User: A tryptophan on a loop lies in the binding site of this target, a bacterial SET domain-containing protein-lysine N-methyltransferase.

Target: MMHPDTELRFISPEVGYGVFATRPIPRGTLTWALCRFDRVMTLDEVEALPPAYQPHIERYAYVDSAGNYVLCWDLARNVNHSCAPAMLGVGPNLEIAVRDIVPGEQITCEYGGLNLSGKLRCMCGAPDCRGSIGGDDVLHLWQGWDAKVAHALRLAPTVAQPVVGYARNARQFWAWAHGTEPVPSHRAYHAGESSSADDVSSRPWALRSRSAGGK

Starting 70-residue minibinder: DDEIDDIEMFKFMIRYMARQYLEEGMSPEEIEIIVRFYAEHFIEEYLDEEEAEEIREFVRQVLEELRRRR

How do they meet?

Advisor: Every structure and binding effect here comes from a computational model's assessment of the interface, not from measurement. That tryptophan, target W73, touches M13, Y16 and M17 on the binder's first helix and Y38 on its second. Each design is compared with the parent, the best design so far.

User: What do M13Y, Q20N and H41K do?

Advisor: This design is expected to be a much weaker binder, so the parent stays. Originally, binder M13 rests on target F37 and W73, Q20 grazes the site, and H41 meets target R39. The variant cannot be placed reliably, so contacts cannot identify the cause.

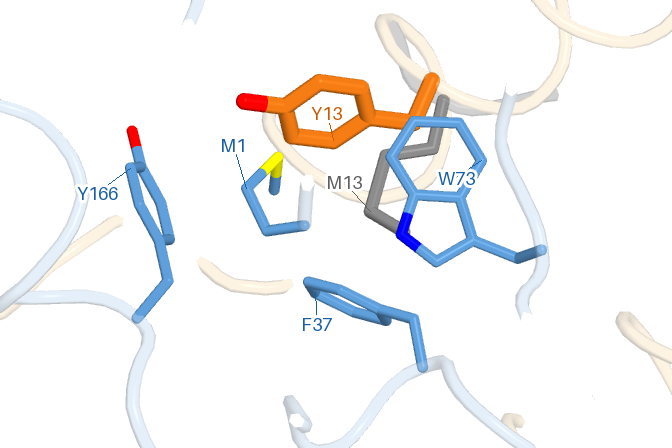
M13Y overlaid on the parent's pose, with the old side chain gray, the new one orange, and target M1, F37, W73 and Y166 blue. Each close-up shows one of several predicted models, with close polar atoms joined by dashes; the text counts only contacts that most of the models share.

User: What about I4V, D6Y and Y38F?

Advisor: Predicted binding is about the same, and the parent stays. Binder F38 adds target L71 and C72 to its neighbors, but V4 loses target Y166, and Y6 trades a salt bridge to target R36 for a hydrogen bond and packing. Gains and losses may cancel.

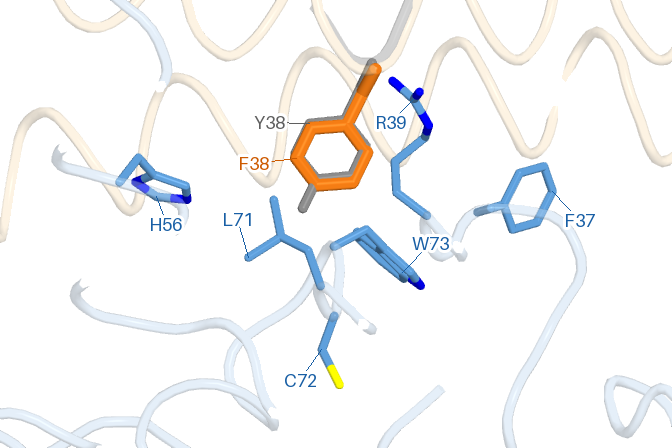
Y38F with target R39, L71, C72 and W73.

User: And M13Y with Y16V?

Advisor: The pair is expected to make a stronger binder, and both carry forward. The pose shifts: binder Y13 leaves target F37 to lie along W73, D74 and L75, while position 16 moves from target W73 and L75 to L8. The smaller valine may make room for a tyrosine one helical turn away, though neither substitution is tested alone.

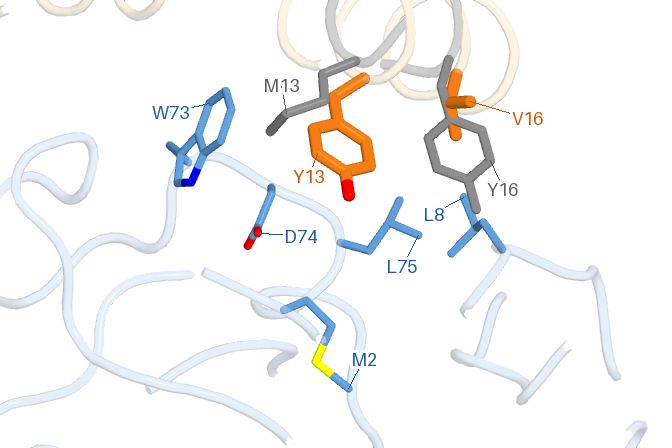
M13Y and Y16V, with the old binder overlaid on the new pose, near target L8, W73, D74 and L75.

User: How do D1S, M17A and I33L fare?

Advisor: A stronger binder is expected, and it becomes the parent. Binder position 1 has no steady contact either way, A17 largely withdraws from target R77, and L33, on the second helix, keeps target Y53 but loses A52. These contacts do not explain the gain.

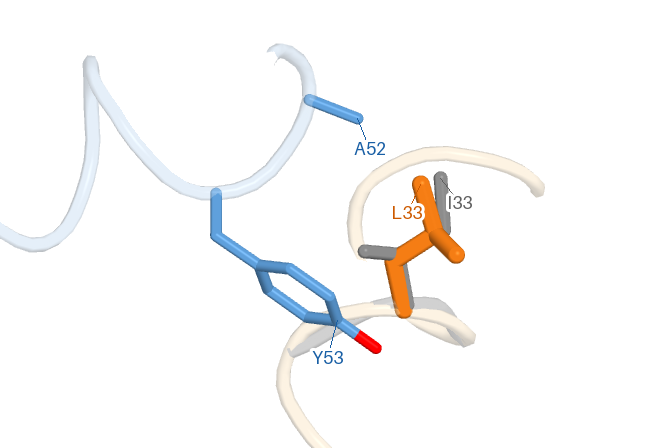
I33L beside target A52 and Y53.

User: What happens with M9E, I34M and Y38F?

Advisor: This is expected to be a stronger binder, and all three are kept. In a shifted pose, binder position 9 leaves target M1 and W73, its new carboxylate forming a salt bridge with R36 while the side chain touches Y166. Binder M34 stays against target H56. Without the hydroxyl, binder F38 gives up a hydrogen bond to target H56 and settles among F37, R39, L71, C72 and W73. Binder F12 also gains target M1 and Y166. Charge pairing and nonpolar packing plausibly both help, but their shares cannot be separated.

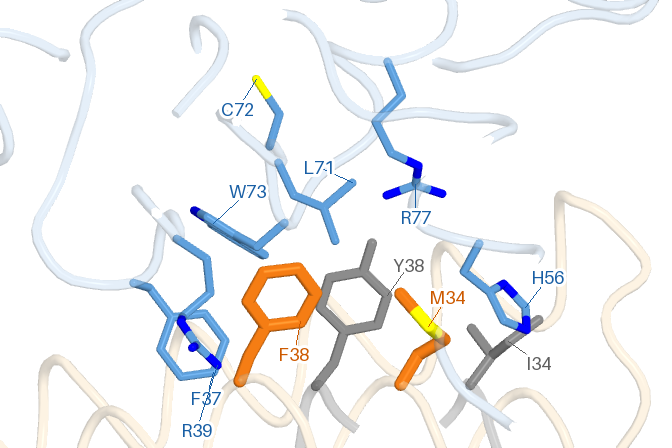
Y38F and I34M with target F37, R39, H56, L71 and W73.

User: What about E9P, Y21M and E24I?

Advisor: They are expected to give a weaker binder and are dropped. All remove polar links from the first helix: E9's salt bridge to target R36, Y21's hydrogen bond to the target W73 backbone, and E24's bonds to target R77 and N78. Binder I24 touches target L8 and Y17, apparently too little compensation, and proline may also strain the helix.

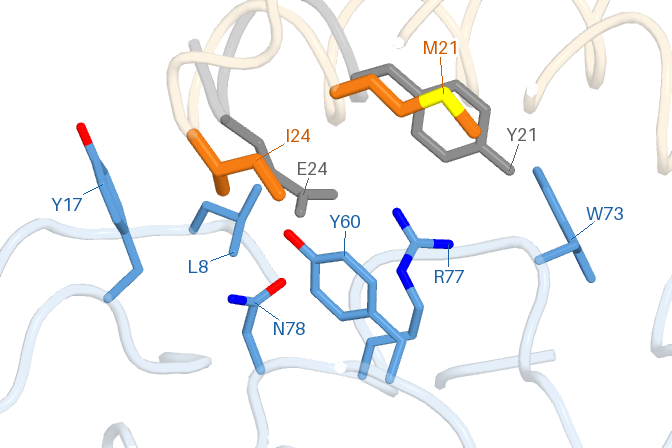
E24I and Y21M with target L8, Y17, W73, R77 and N78.

User: And Y13L, V16I and H41K?

Advisor: The expectation is a weaker binder, so the parent stands. Binder Y13 now sits among target C35, F37, W73 and Y166; leucine gains M1 but loses C35 and Y166. Binder I16 still meets target W73, while K41 pairs with target E45 but brings its positive charge near R39. Lost aromatic packing or repulsion could be responsible.

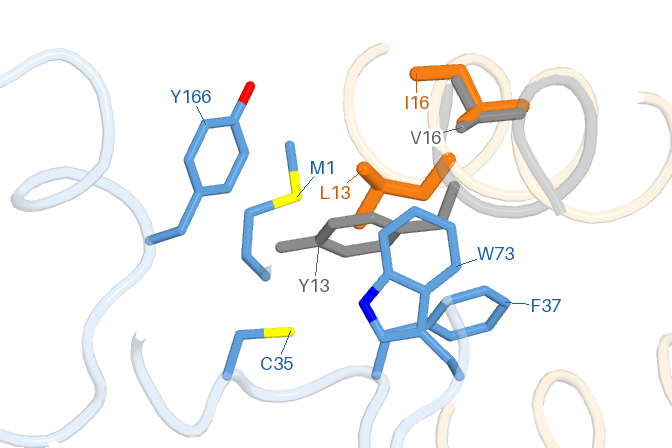
Y13L and V16I with target M1, C35, F37, W73 and Y166.

User: How about F10E, Y13L and A39I?

Advisor: This design is also expected to be a weaker binder and is set aside. Binder E10 forms a salt bridge with target R36, where F10 only packed, but binder D6 and E9 lose theirs, suggesting that the acids compete for one arginine. Binder L13 again misses target C35, while I39 moves against target F37.

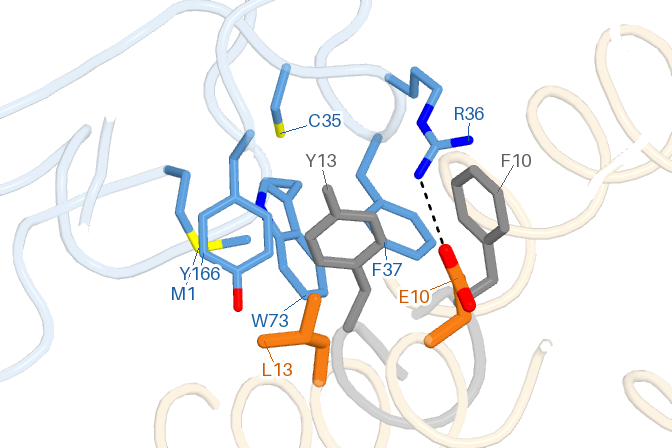
Y13L and F10E with target C35, R36, F37 and W73.

User: What do Y13A and V16F give?

Advisor: A weaker binder is expected, and neither is kept. Alanine retains target F37 and W73 but falls short of C35 and Y166, and binder F12 loses target M1 and Y166. Binder F16 adds target L75 to W73, yet a ring there does not seem to replace the one at 13.

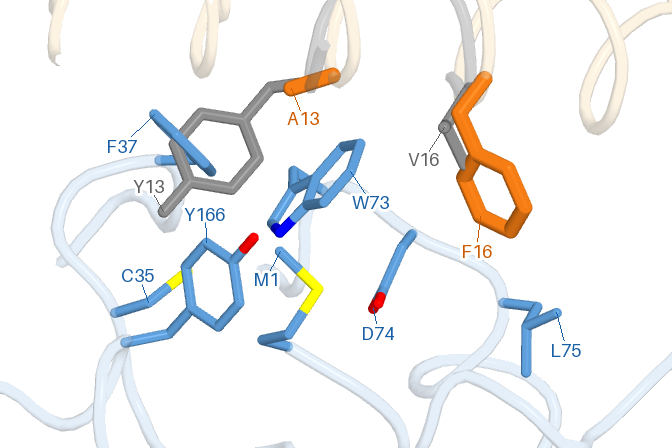
Y13A and V16F with target C35, F37, W73, L75 and Y166.

User: And Y21W with A39Y?

Advisor: The result is expected to be a much weaker binder, so the parent remains. Binder W21 preserves tyrosine's contacts with target R77 and the W73 backbone, and position 39 only skims the target before and after. Binder F12 loses target Y166 and Y13 loses target C35. Extra bulk may disturb the helices, but the contacts hardly explain so large a drop.

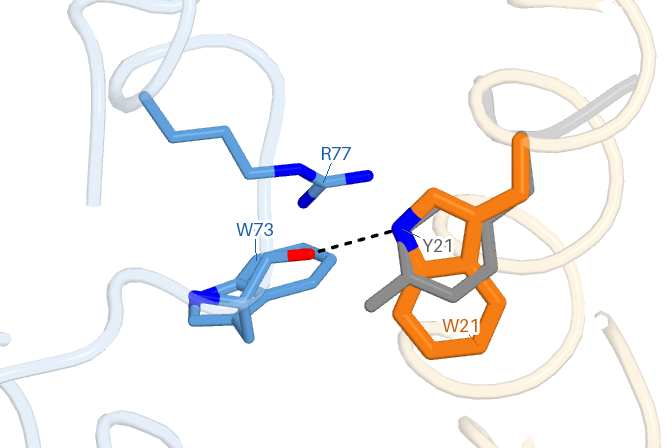
Y21W beside target W73 and R77.

User: What about F12L and V16Y?

Advisor: They are expected to make a weaker binder and are not retained. Binder F12 reaches target M1 and Y166, whereas the shorter leucine finds no steady partner, which may be the cost. Binder Y16 touches target W73 just as valine does, gaining no new partner for its size.

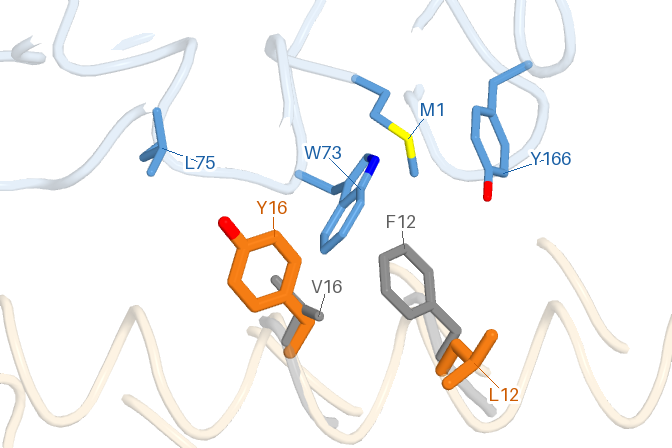
V16Y and F12L with target M1, W73, L75 and Y166.

User: How do F10H, I14R and E23L fare?

Advisor: A much weaker binder is expected, leaving the parent in place. Binder F10 and I14 both lie against target F37, and their polar replacements make no lasting contact. Binder F38 loses that ring too, so uncovering a hydrophobic patch is a likely cause. The new hydrogen bond from binder L23 to target Y17 involves backbone and also appears in designs that keep E23.

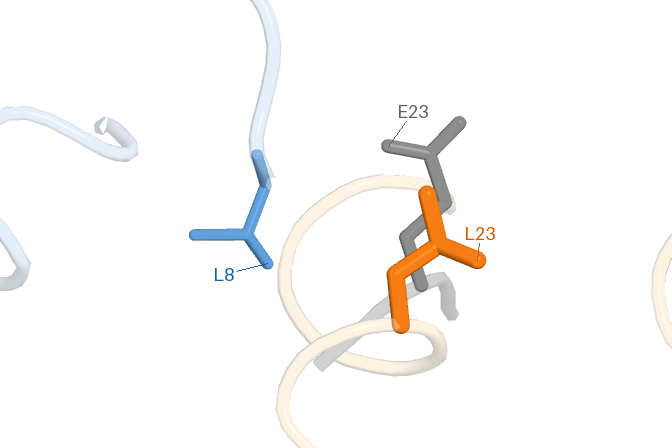
E23L near target L8.

User: And Y13W with E30H?

Advisor: This is expected to be a weaker binder and is dropped. Binder W13 exchanges target C35 for M1, while F12 loses target M1 and Y166 and E9 loses its salt bridge. The larger ring may displace its neighbors. Binder position 30 only brushes target H56 with either side chain.

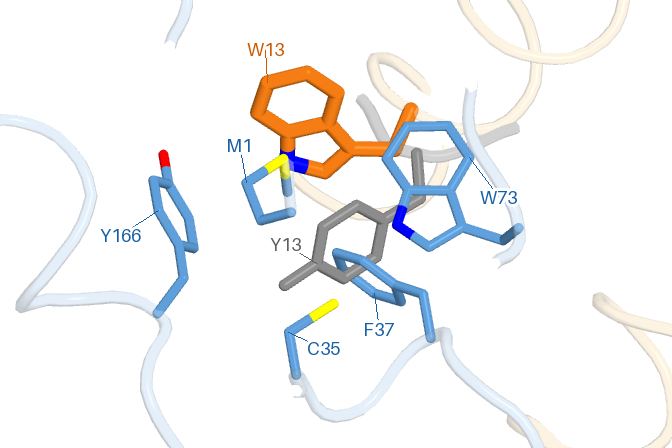
Y13W among target M1, C35, F37, W73 and Y166.

User: What happens with Y13V, Q20H and Y21I?

Advisor: Together they are expected to yield a weaker binder, and the parent stays. Binder V13 loses target C35 and Y166. H20 keeps the hydrogen bond to the target L75 backbone but leaves D74, and I21 has no side-chain donor for the target W73 backbone. Valine and isoleucine also suit helices less well, which may add to the cost.

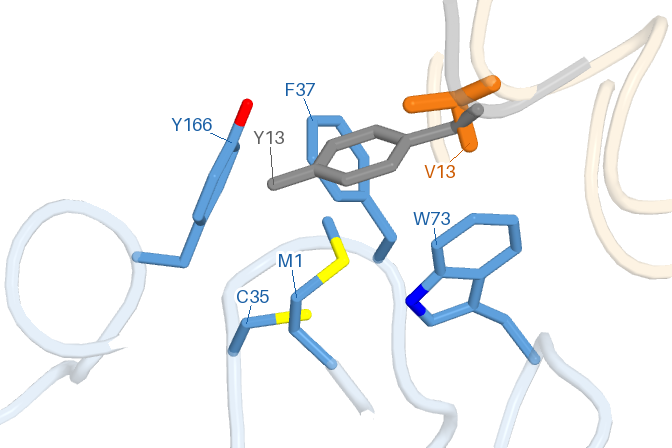
Y13V among target M1, C35, F37, W73 and Y166.

User: What about F10L and E30K?

Advisor: This design is expected to be a stronger binder and becomes the parent. Binder L10 releases target R36 but keeps hydrophobic contact with F37. On the second helix, K30 lies against target H56, which glutamate scarcely reaches. Lysine's longer chain may supply useful packing, though either substitution could account for the gain.

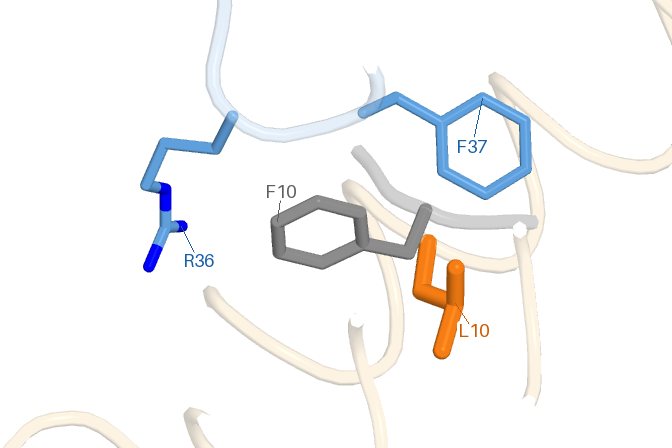
F10L beside target R36 and F37.

User: And H41K, E45D and E54K?

Advisor: An about equally strong binder is expected, so the parent is unchanged. Binder K41 rests on target R39 as histidine does, and binder positions 45 and 54 have no steady target contact before or after. Binder F37 gains a backbone hydrogen bond to target R39, while K30 loses target H56.

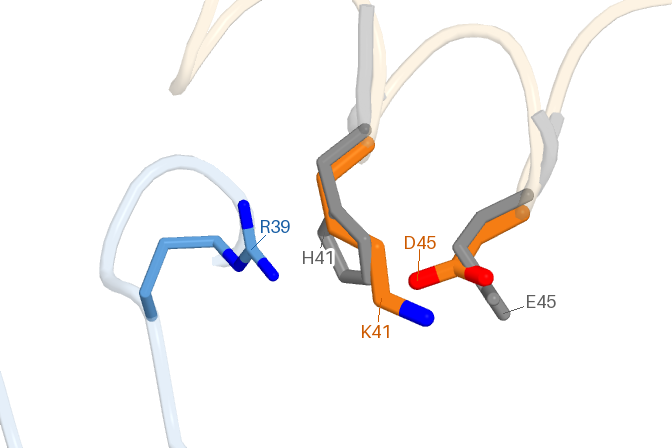
H41K and E45D with target R39.

User: What do L33F, M34S and F37A do?

Advisor: They are expected to produce a much weaker binder and are rejected. In the parent, binder L33 covers target A52 and Y53, M34 meets target H56, and binder F37 nestles among target R39, M41, L49, Y53 and L71. No reliable pose emerges for the variant. Emptying that pocket is a plausible cause, but the other substitutions may contribute.

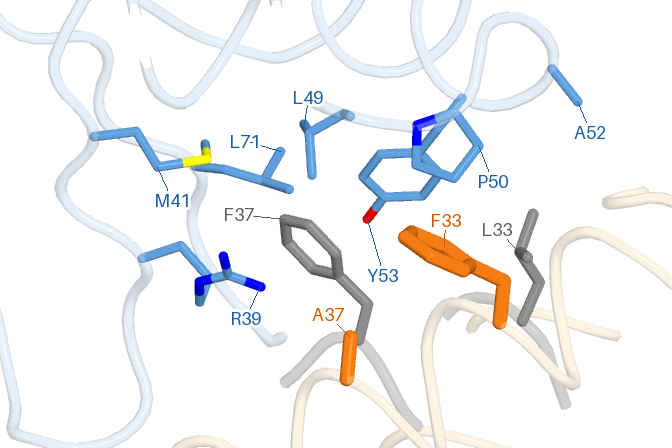
F37A and L33F with target R39, M41, L49, A52, Y53 and L71.

User: Which design is best overall?

Advisor: The one made by F10L and E30K, which is expected to be a much stronger binder than the start. It also carries D1S, M9E, M13Y, Y16V, M17A, I33L, I34M and Y38F, and its interface is predicted with confidence.

Final design: SDEIDDIEELKFYIRVAARQYLEEGMSPEKIELMVRFFAEHFIEEYLDEEEAEEIREFVRQVLEELRRRR

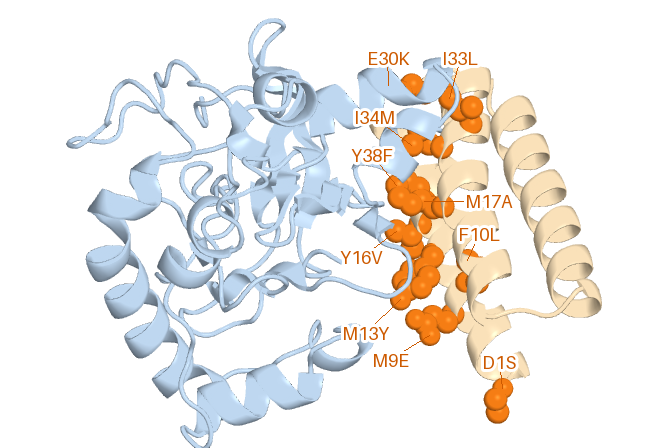
The final complex, with the target pale blue, the binder pale orange, and side chains that differ from the start as orange spheres.

User: What does this target want from a binder?

Advisor: The predictions favor hydrophobic cover for target F37 and W73, supplied by binder L10, Y13, V16 and F38, with binder F12 reaching target M1 and Y166. On the second helix, they favor phenylalanine at 37 in the pocket by target Y53, leucine at 33 beside it, and long side chains at 30 and 34 against target H56. Polar links border this core: binder acids at 6 and 9 for target R36, an acid at 24 for target R77, and donors at 20 and 21 for the target backbone.

Because substitutions come in groups, lessons about single positions are inferences. Still, the predictions disfavor designs that replace binder Y13 with something smaller or larger, put polar residues at 10 and 14, remove the rings at 12 or 37, strip the polar groups at 21 and 24, or enlarge position 39.